Biochemist: Which surface of the target does this binder cover? The target is a MarR family winged helix-turn-helix transcriptional regulator from Actinomycetes, and the design is a 69-residue minibinder.

Target sequence: MVMILQARALEAKVEAGLRSIDLSLRRLGLMGHLQREPGISFSALARRAGIKVQSLHPIVDAMIADGYANAEGGVGQGRAAIIRLTDRGVEALDRANALIAEFDSSEFANEERAELGVALRRIGEVWLQERLAGTKSADT

Starting binder: SSDEELKEAAREAAQLLKTYMSGNPDDPEAQFRVKLVALAVWEFFKENGYSKEKAKKFLELLEKIMSEN

Modelled complex:
Amino acid sequence: MVMILQARALEAKVEAGLRSIDLSLRRLGLMGHLQREPGISFSALARRAGIKVQSLHPIVDAMIADGYANAEGGVGQGRAAIIRLTDRGVEALDRANALIAEFDSSEFANEERAELGVALRRIGEVWLQERLAGTKSADT
Amino acid sequence: SSDEELKEAAREAAQLLKTYMSGNPDDPEAQFRVKLVALAVWEFFKENGYSKEKAKKFLELLEKIMSEN
């Protein structure tokens, strides 16, 4: 079986579960950043999420429209706006984290699976550190 | 051969890790997606036989592949 297709199938299953409570992995990630850094700027949030500002705009607009976040700023501030979770956003993040915790406990109770997860993360982190520090282009 | 299957699995895992971690490794979405890679690797071992030795070999191959430019 192609491992890439399996990872996509697992992703689709998790996304379907989150969608049933009006969330997504992307929203979870962004809300996590907003919780860690209340009042983060739009451009800083894009950097934290590792995506382009153009890609972030419609996602944040949708989160604001759904009542999960606010954009605060002076008149004419636009992209300089400060973004915060609303109370509804915090509650939604708590529900999503509970679902993720259940996923973690059910899927990673097996010690070998948990060890694989830790090892894969460490390998990816070393790779990224070398890419950022080194002469490597994204040309691979 | 069994070694070739392990190498191919390590190449696929490397591709997934590079995709998911190319932005910010502290991003909660990226961290969760790495957990999905771990589950996909575990499914590979369920289908192809698991041992601590195979898992160690896989991780060594993965590290080598990831360290190559």

Structural biologist: It covers a mostly helical surface, with hydrophobic patches bordered by charged residues. The binder's second helix makes most of the contacts, flanked by its first and third helices and the loop after the first. Every structure and binding effect we discuss is computed, not measured.

Biochemist: Call the best design so far the parent. What happens in trial 1, with A38->F and M66->L?

Structural biologist: The pair scores below the parent and is dropped. In helix 2, the small A38 rests against target F108 and L116, whereas phenylalanine lies against G117, L120 and R121. In helix 3, L66 keeps methionine's contact with target W127 but loses I123. The ring may not fit where alanine sits, though either mutation could be responsible.

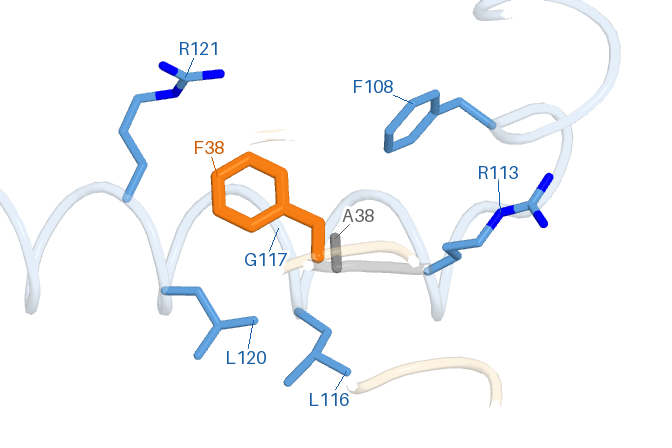
A38->F, with the old side chain gray, the new one orange, and target residues including F108, L116, L120 and R121 blue. Dashes in these pictures mark polar contacts in a single prediction; only those that persist from model to model count as bonds in the text.

Biochemist: Trial 2 combines E12->Q, K18->Q and L36->F. How does it fare?

Structural biologist: It gives a predicted gain and becomes the parent. In helix 1, E12 hydrogen-bonds to the backbone of target M3 and I4. Glutamine, which can both donate and accept, extends that to M1 and V2. Q18 lies against target W127 as lysine does. In helix 2, F36 keeps leucine's contacts with target L10 and E11, gives up F103 and adds A7, V14 and L25. Fuller packing and extra hydrogen bonds could both contribute.

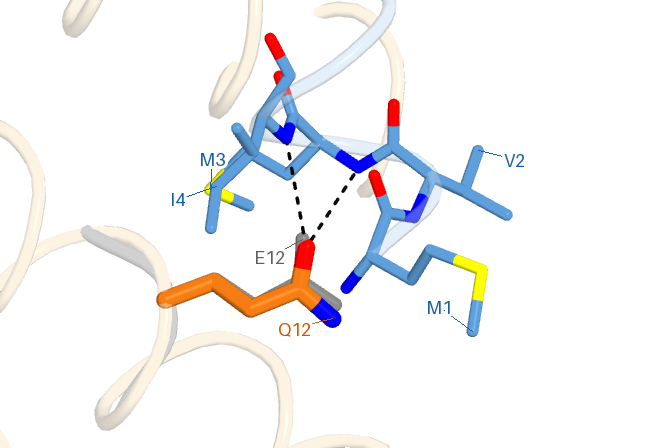
E12->Q beside target M1, V2, M3 and I4.

Biochemist: And L17->F with E63->N in trial 3?

Structural biologist: Together they are expected to hurt, so the parent stays. F17 in helix 1 adds target G124 to leucine's contact with L120, but the shorter N63 in helix 3 all but loses target I123. Binder Q12 also loses backbone hydrogen bonds. Those losses may outweigh the added packing.

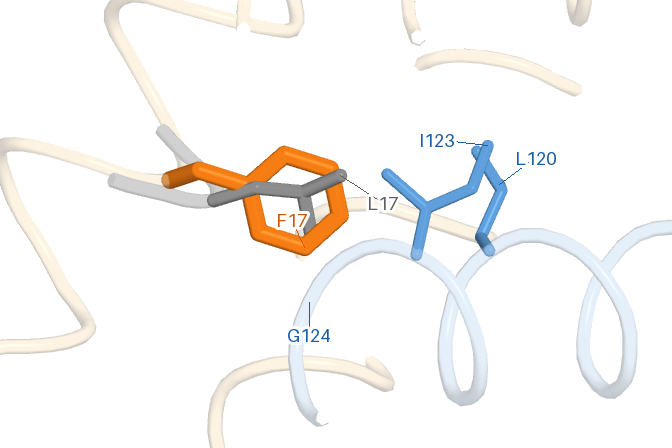
L17->F near target L120, I123 and G124.

Biochemist: What about trial 4, A13->W and R33->Y?

Structural biologist: A large predicted loss, and neither is kept. W13 in helix 1 settles against target M3, which alanine only grazes. R33 in helix 2 forms salt bridges with target E11 and E15. Tyrosine still meets L25 and hydrogen-bonds to E11, but offers this acidic patch no positive charge. That is a plausible cost, alongside further disruption at binder Q12.

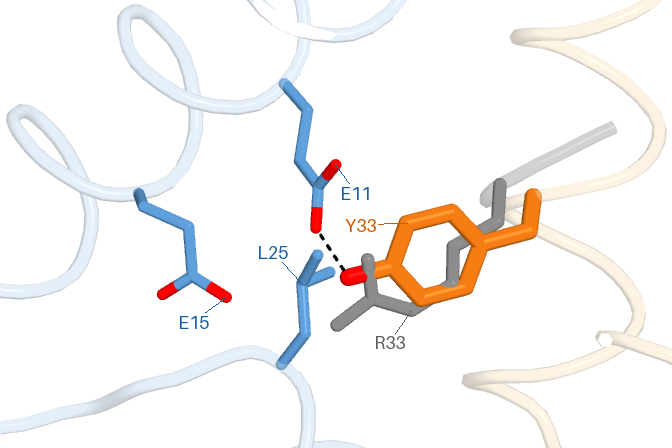
R33->Y with target E11, E15 and L25.

Biochemist: Trial 5 pairs R33->K with V41->A. What is the result?

Structural biologist: It scores above the parent, and both mutations carry forward. Lysine retains the salt bridge to target E11 and the contact with L25, though not the bridge to E15. Further along helix 2, V41 touches target M3 and L116, while alanine only brushes M3. These mostly reduced contacts don't explain the improvement.

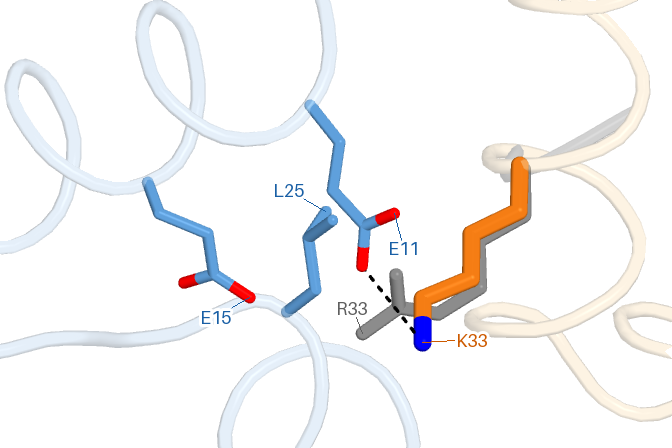
R33->K with target E11, E15 and L25.

Biochemist: How do G23->S and E29->F do in trial 6?

Structural biologist: They score far below the parent and are discarded. Loop position 23 has little contact with either residue. E29, early in helix 2, forms a salt bridge with target R26, which phenylalanine abandons to lie against L25, L28 and G29. The binder's loop also loses hydrogen bonds to target H33 and R36. Hydrophobic contact seems a poor substitute for these polar links.

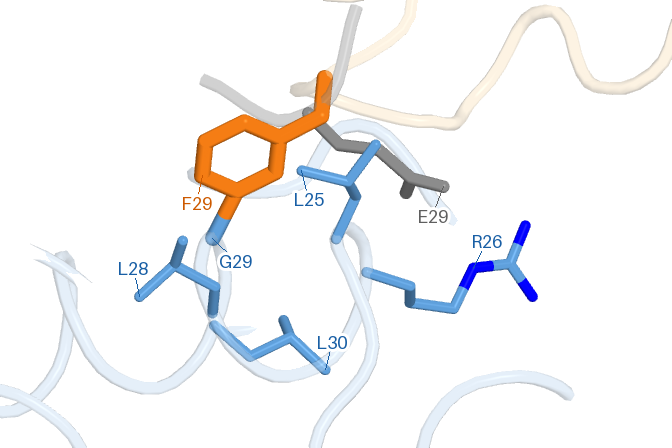
E29->F among target L25, R26, L28 and G29.

Biochemist: What comes of M21->F and N24->E in trial 7?

Structural biologist: This pair is expected to help, and it becomes the parent. Both sit in the loop after helix 1. F21 keeps methionine's contacts with target G124 and E125 and adds W127 and L128, suitable neighbors for an aromatic ring. Where N24 simply rests against target R48, E24 adds a salt bridge and a hydrogen bond between the backbones. The trial doesn't separate their contributions.

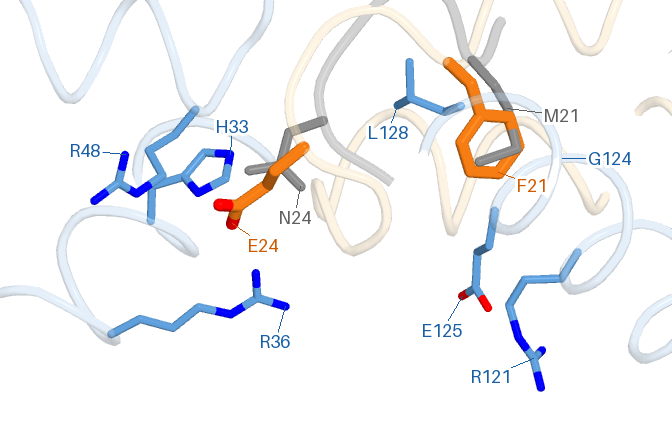
M21->F and N24->E with target residues including R48, G124, E125 and L128.

Biochemist: And trial 8, with S22->L and K33->D?

Structural biologist: The predicted loss is large, so the parent stands. In the loop, L22 trades serine's hydrogen bond to the backbone of target G50 for contact with W127. D33 loses lysine's hold on target E11 and L25 and finds no stable partner. An acid is probably repelled here, although the loop also loses several contacts.

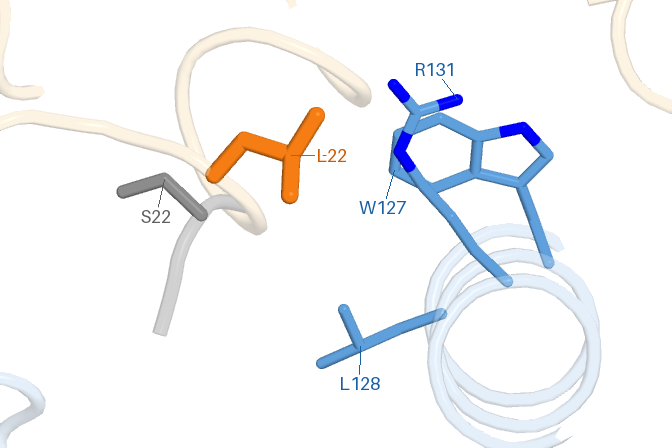
S22->L near target W127, L128 and R131, with the old binder laid onto the new pose.

Biochemist: Trial 9 has F21->R and K33->M. Where does it land?

Structural biologist: Far below the parent, which is retained. Of the phenylalanine's target partners, R21 keeps only W127. M33 lies against target E11 and L25 but cannot form a salt bridge. Reduced loop packing and the missing charge pair are both likely costs.

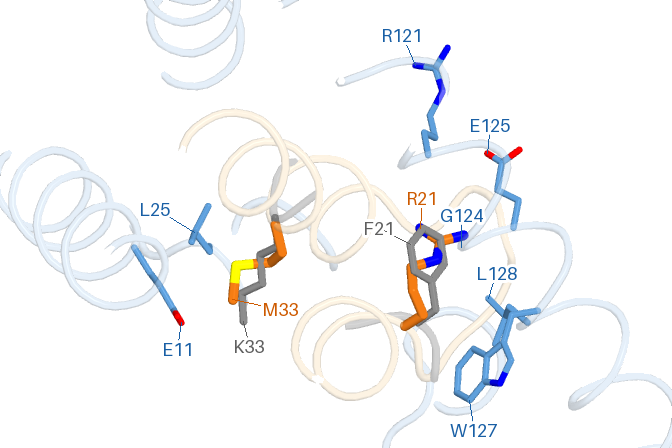
F21->R and K33->M with target residues including E11, L25, W127 and L128.

Biochemist: What do W42->A and F44->M do in trial 10?

Structural biologist: They score about level with the parent and aren't adopted. Late in helix 2, alanine gives up most of tryptophan's contact with target N110, E112 and R113. M44 reaches target M3, whereas F44 has no consistent partner. Either the tryptophan contributes little or the two changes offset each other.

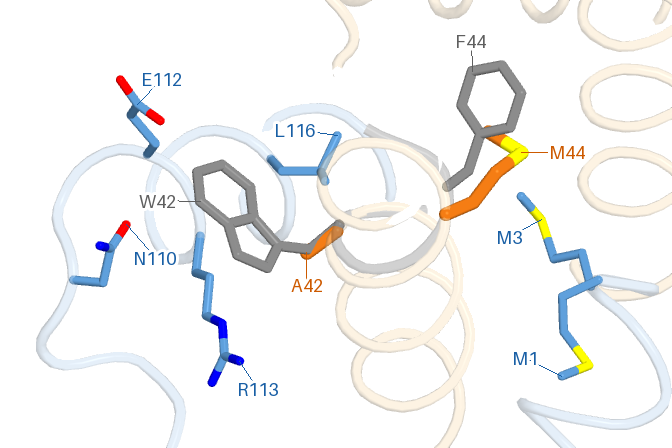
W42->A and F44->M with target residues including M3, N110, E112 and R113.

Biochemist: How about P25->Y and L39->Y in trial 11?

Structural biologist: That is a predicted loss, and both are dropped. The loop's P25 rests on target E125, L128 and Q129, while tyrosine meets R48 instead, and binder E24 shifts to target R47. In helix 2, Y39 keeps target L10 and F108 and gains Q6, but loses leucine's contacts with F103, E107 and R113. Either ring may be too bulky for the original arrangement.

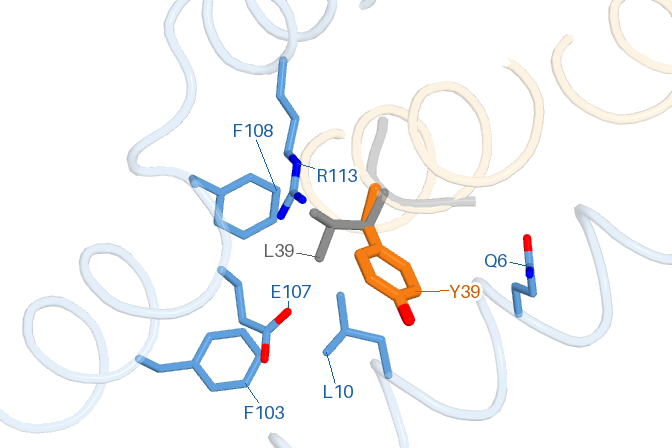
L39->Y among target Q6, L10, F103, E107, F108 and R113.

Biochemist: Trial 12 brings F32->Y and K35->N. What is predicted?

Structural biologist: They are expected to hurt, leaving the parent in place. Both are in helix 2. F32 sits among target V14, L25, I100 and F103. Tyrosine hydrogen-bonds to target D104 but loses V14 and F103. K35 lies along target F103 and F108 and pairs with D104, interactions that the short, neutral asparagine largely forfeits. The new hydrogen bond apparently doesn't compensate.

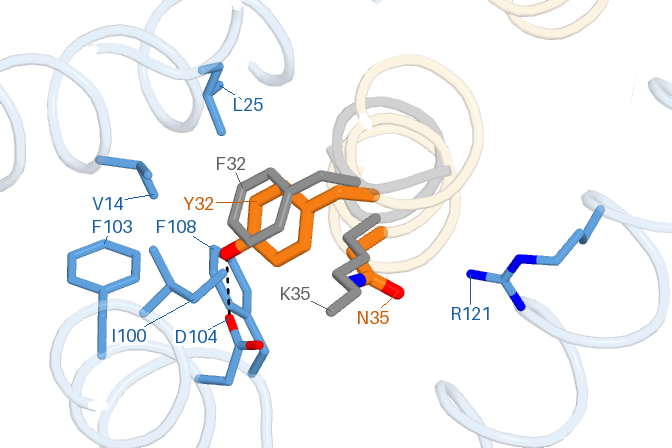
F32->Y and K35->N with target residues including V14, F103, D104 and F108.

Biochemist: And E24->N with L59->Y in trial 13?

Structural biologist: The prediction is essentially unchanged, so the parent stays. N24 loses the salt bridge to target R48 but keeps the packing and backbone hydrogen bond. In helix 3, Y59 retains target A119 and exchanges L120 for L116 and I123. The bridge may be dispensable, unless the tyrosine or renewed contacts at binder Q12 make up for it.

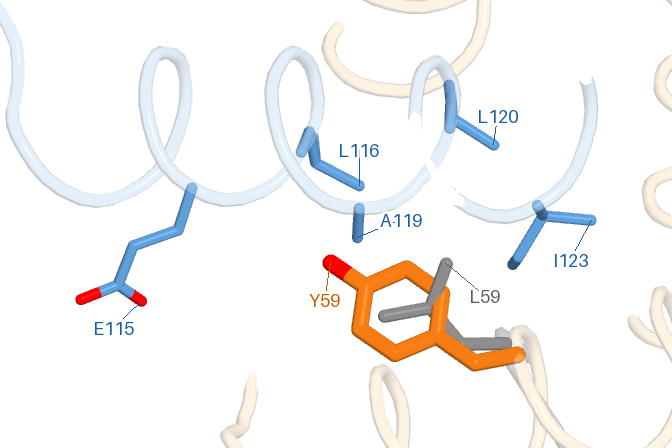
L59->Y beside target L116, A119, L120 and I123.

Biochemist: Trial 14 combines A9->F, A40->Y and M66->Y. How does it score?

Structural biologist: Far below the parent, and none is kept. F9 in helix 1 engages target M3 more than alanine does. Y40 in helix 2 keeps target M3 and Q6, adding A7, L10 and a hydrogen bond to Q6's backbone. Y66 preserves the contacts with target I123 and W127. These contacts don't explain the loss, but binder L16, F21 and L39 each lose a partner, so the bulk may disturb the wider fit.

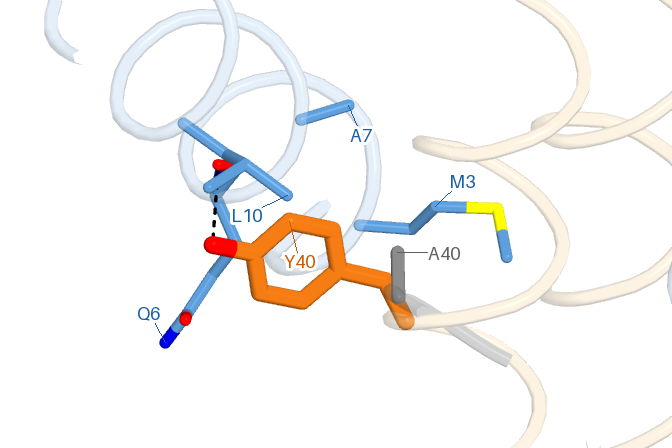
A40->Y beside target M3, Q6, A7 and L10.

Biochemist: What happens with E24->Q, E29->A and F44->Y in trial 15?

Structural biologist: They bring a large predicted loss and are set aside. Q24 still touches target R48, without the salt bridge or backbone hydrogen bond. A29 keeps target L25 but loses R26, and Y44 only skims target M3. Since trial 13 tolerates a neutral residue at binder position 24, the lost backbone bond or the lost bridge to target R26 seems the likelier cause.

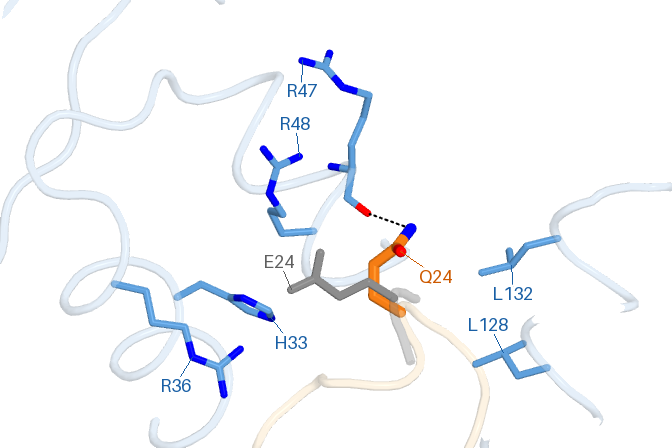
E24->Q with target residues including H33, R36, R47 and R48.

Biochemist: And trial 16, E29->N with K35->L?

Structural biologist: The pair is expected to hurt badly, so the parent remains. N29 hardly reaches target L25 and R26, and L35 keeps none of lysine's contacts with target F103, D104 and F108. Helix 2 thus loses the salt bridge at each position, which may also explain why the neighboring loop sheds contacts.

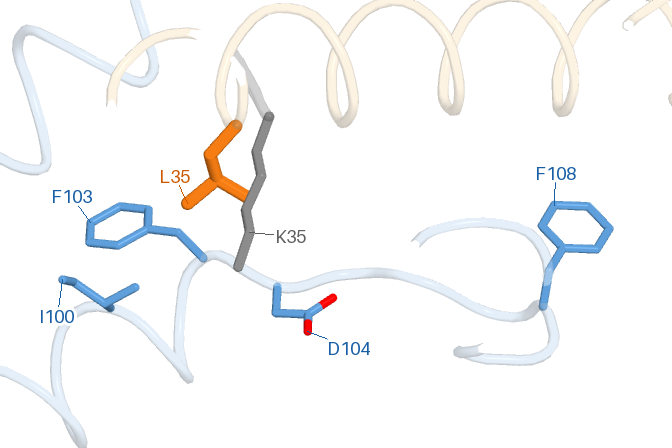
K35->L near target I100, F103, D104 and F108.

Biochemist: How do P25->L and K35->I fare in trial 17?

Structural biologist: They score below the parent and aren't carried forward. Binder L25 meets the same target residues as proline: E125, L128 and Q129. I35 touches target D104 without pairing with its charge, and loses F103 and F108. Binder D26 also loses its salt bridge to target R36 and sits near the like-charged E125. Poorer charge matching is a reasonable explanation.

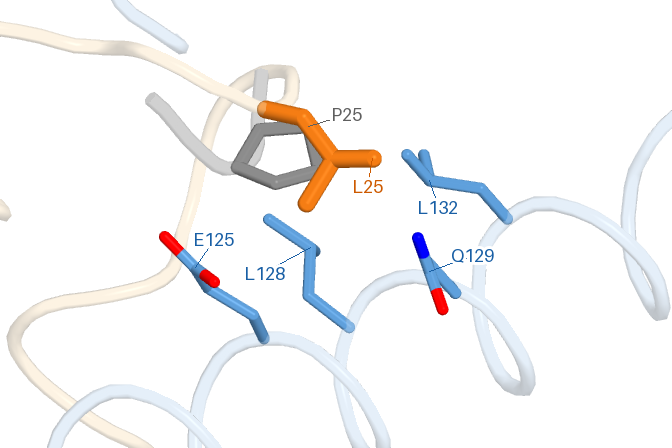
P25->L beside target E125, L128, Q129 and L132.

Biochemist: What about F32->M and E43->M in trial 18?

Structural biologist: There is no appreciable predicted change, and the parent is kept. M32 reaches the same target cluster as phenylalanine: V14, L25, I100 and F103. M43, late in helix 2, touches target Q6 as glutamate does. The cluster appears to accept a flexible hydrophobic side chain in place of a ring.

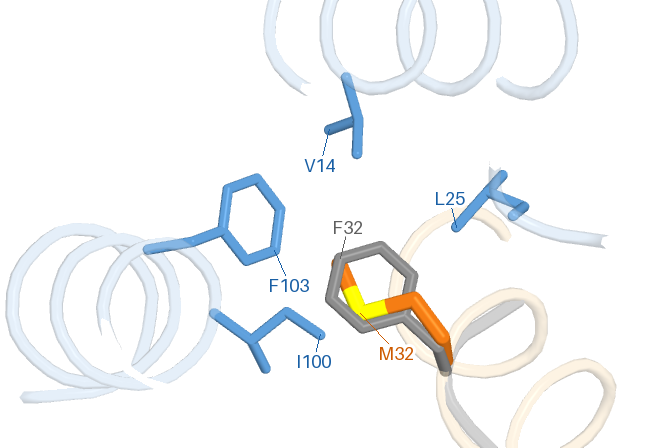
F32->M among target V14, L25, I100 and F103.

Biochemist: Which design is best overall?

Structural biologist: The one from trial 7, which scores far above the start and has a confidently predicted interface. It carries E12->Q, K18->Q, M21->F, N24->E, R33->K, L36->F and V41->A.

Final binder: SSDEELKEAARQAAQLLQTYFSGEPDDPEAQFKVKFVALAAWEFFKENGYSKEKAKKFLELLEKIMSEN

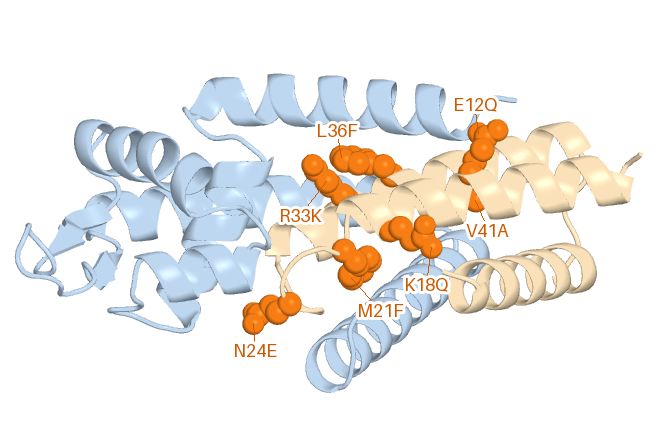
The whole final complex, with the target pale blue, the binder pale orange, and side chains that differ from the start as orange spheres.

Biochemist: So what does this target want from a binder?

Structural biologist: The mutations come in groups, so individual roles are inferred. Along binder helix 2, the predictions favor hydrophobic side chains: phenylalanine or methionine at 32, phenylalanine at 36 and leucine at 39. Around them they favor complementary charges, with binder E29 facing target R26, K33 facing target E11, and K35 facing target D104. Every trial that removes one of those charges scores below its parent.

On the flanks, they favor glutamine at binder position 12 against the target's N-terminal backbone, phenylalanine at 21 against target W127 and L128, and a loop that keeps its hydrogen bonds to target H33, R36 and R48. Binder positions 42, 43 and 59 look more tolerant. The predictions argue against putting large aromatics in place of the alanines at binder positions 9, 13, 38 and 40, and against trading helix 2's charge pairs for extra hydrophobic contact.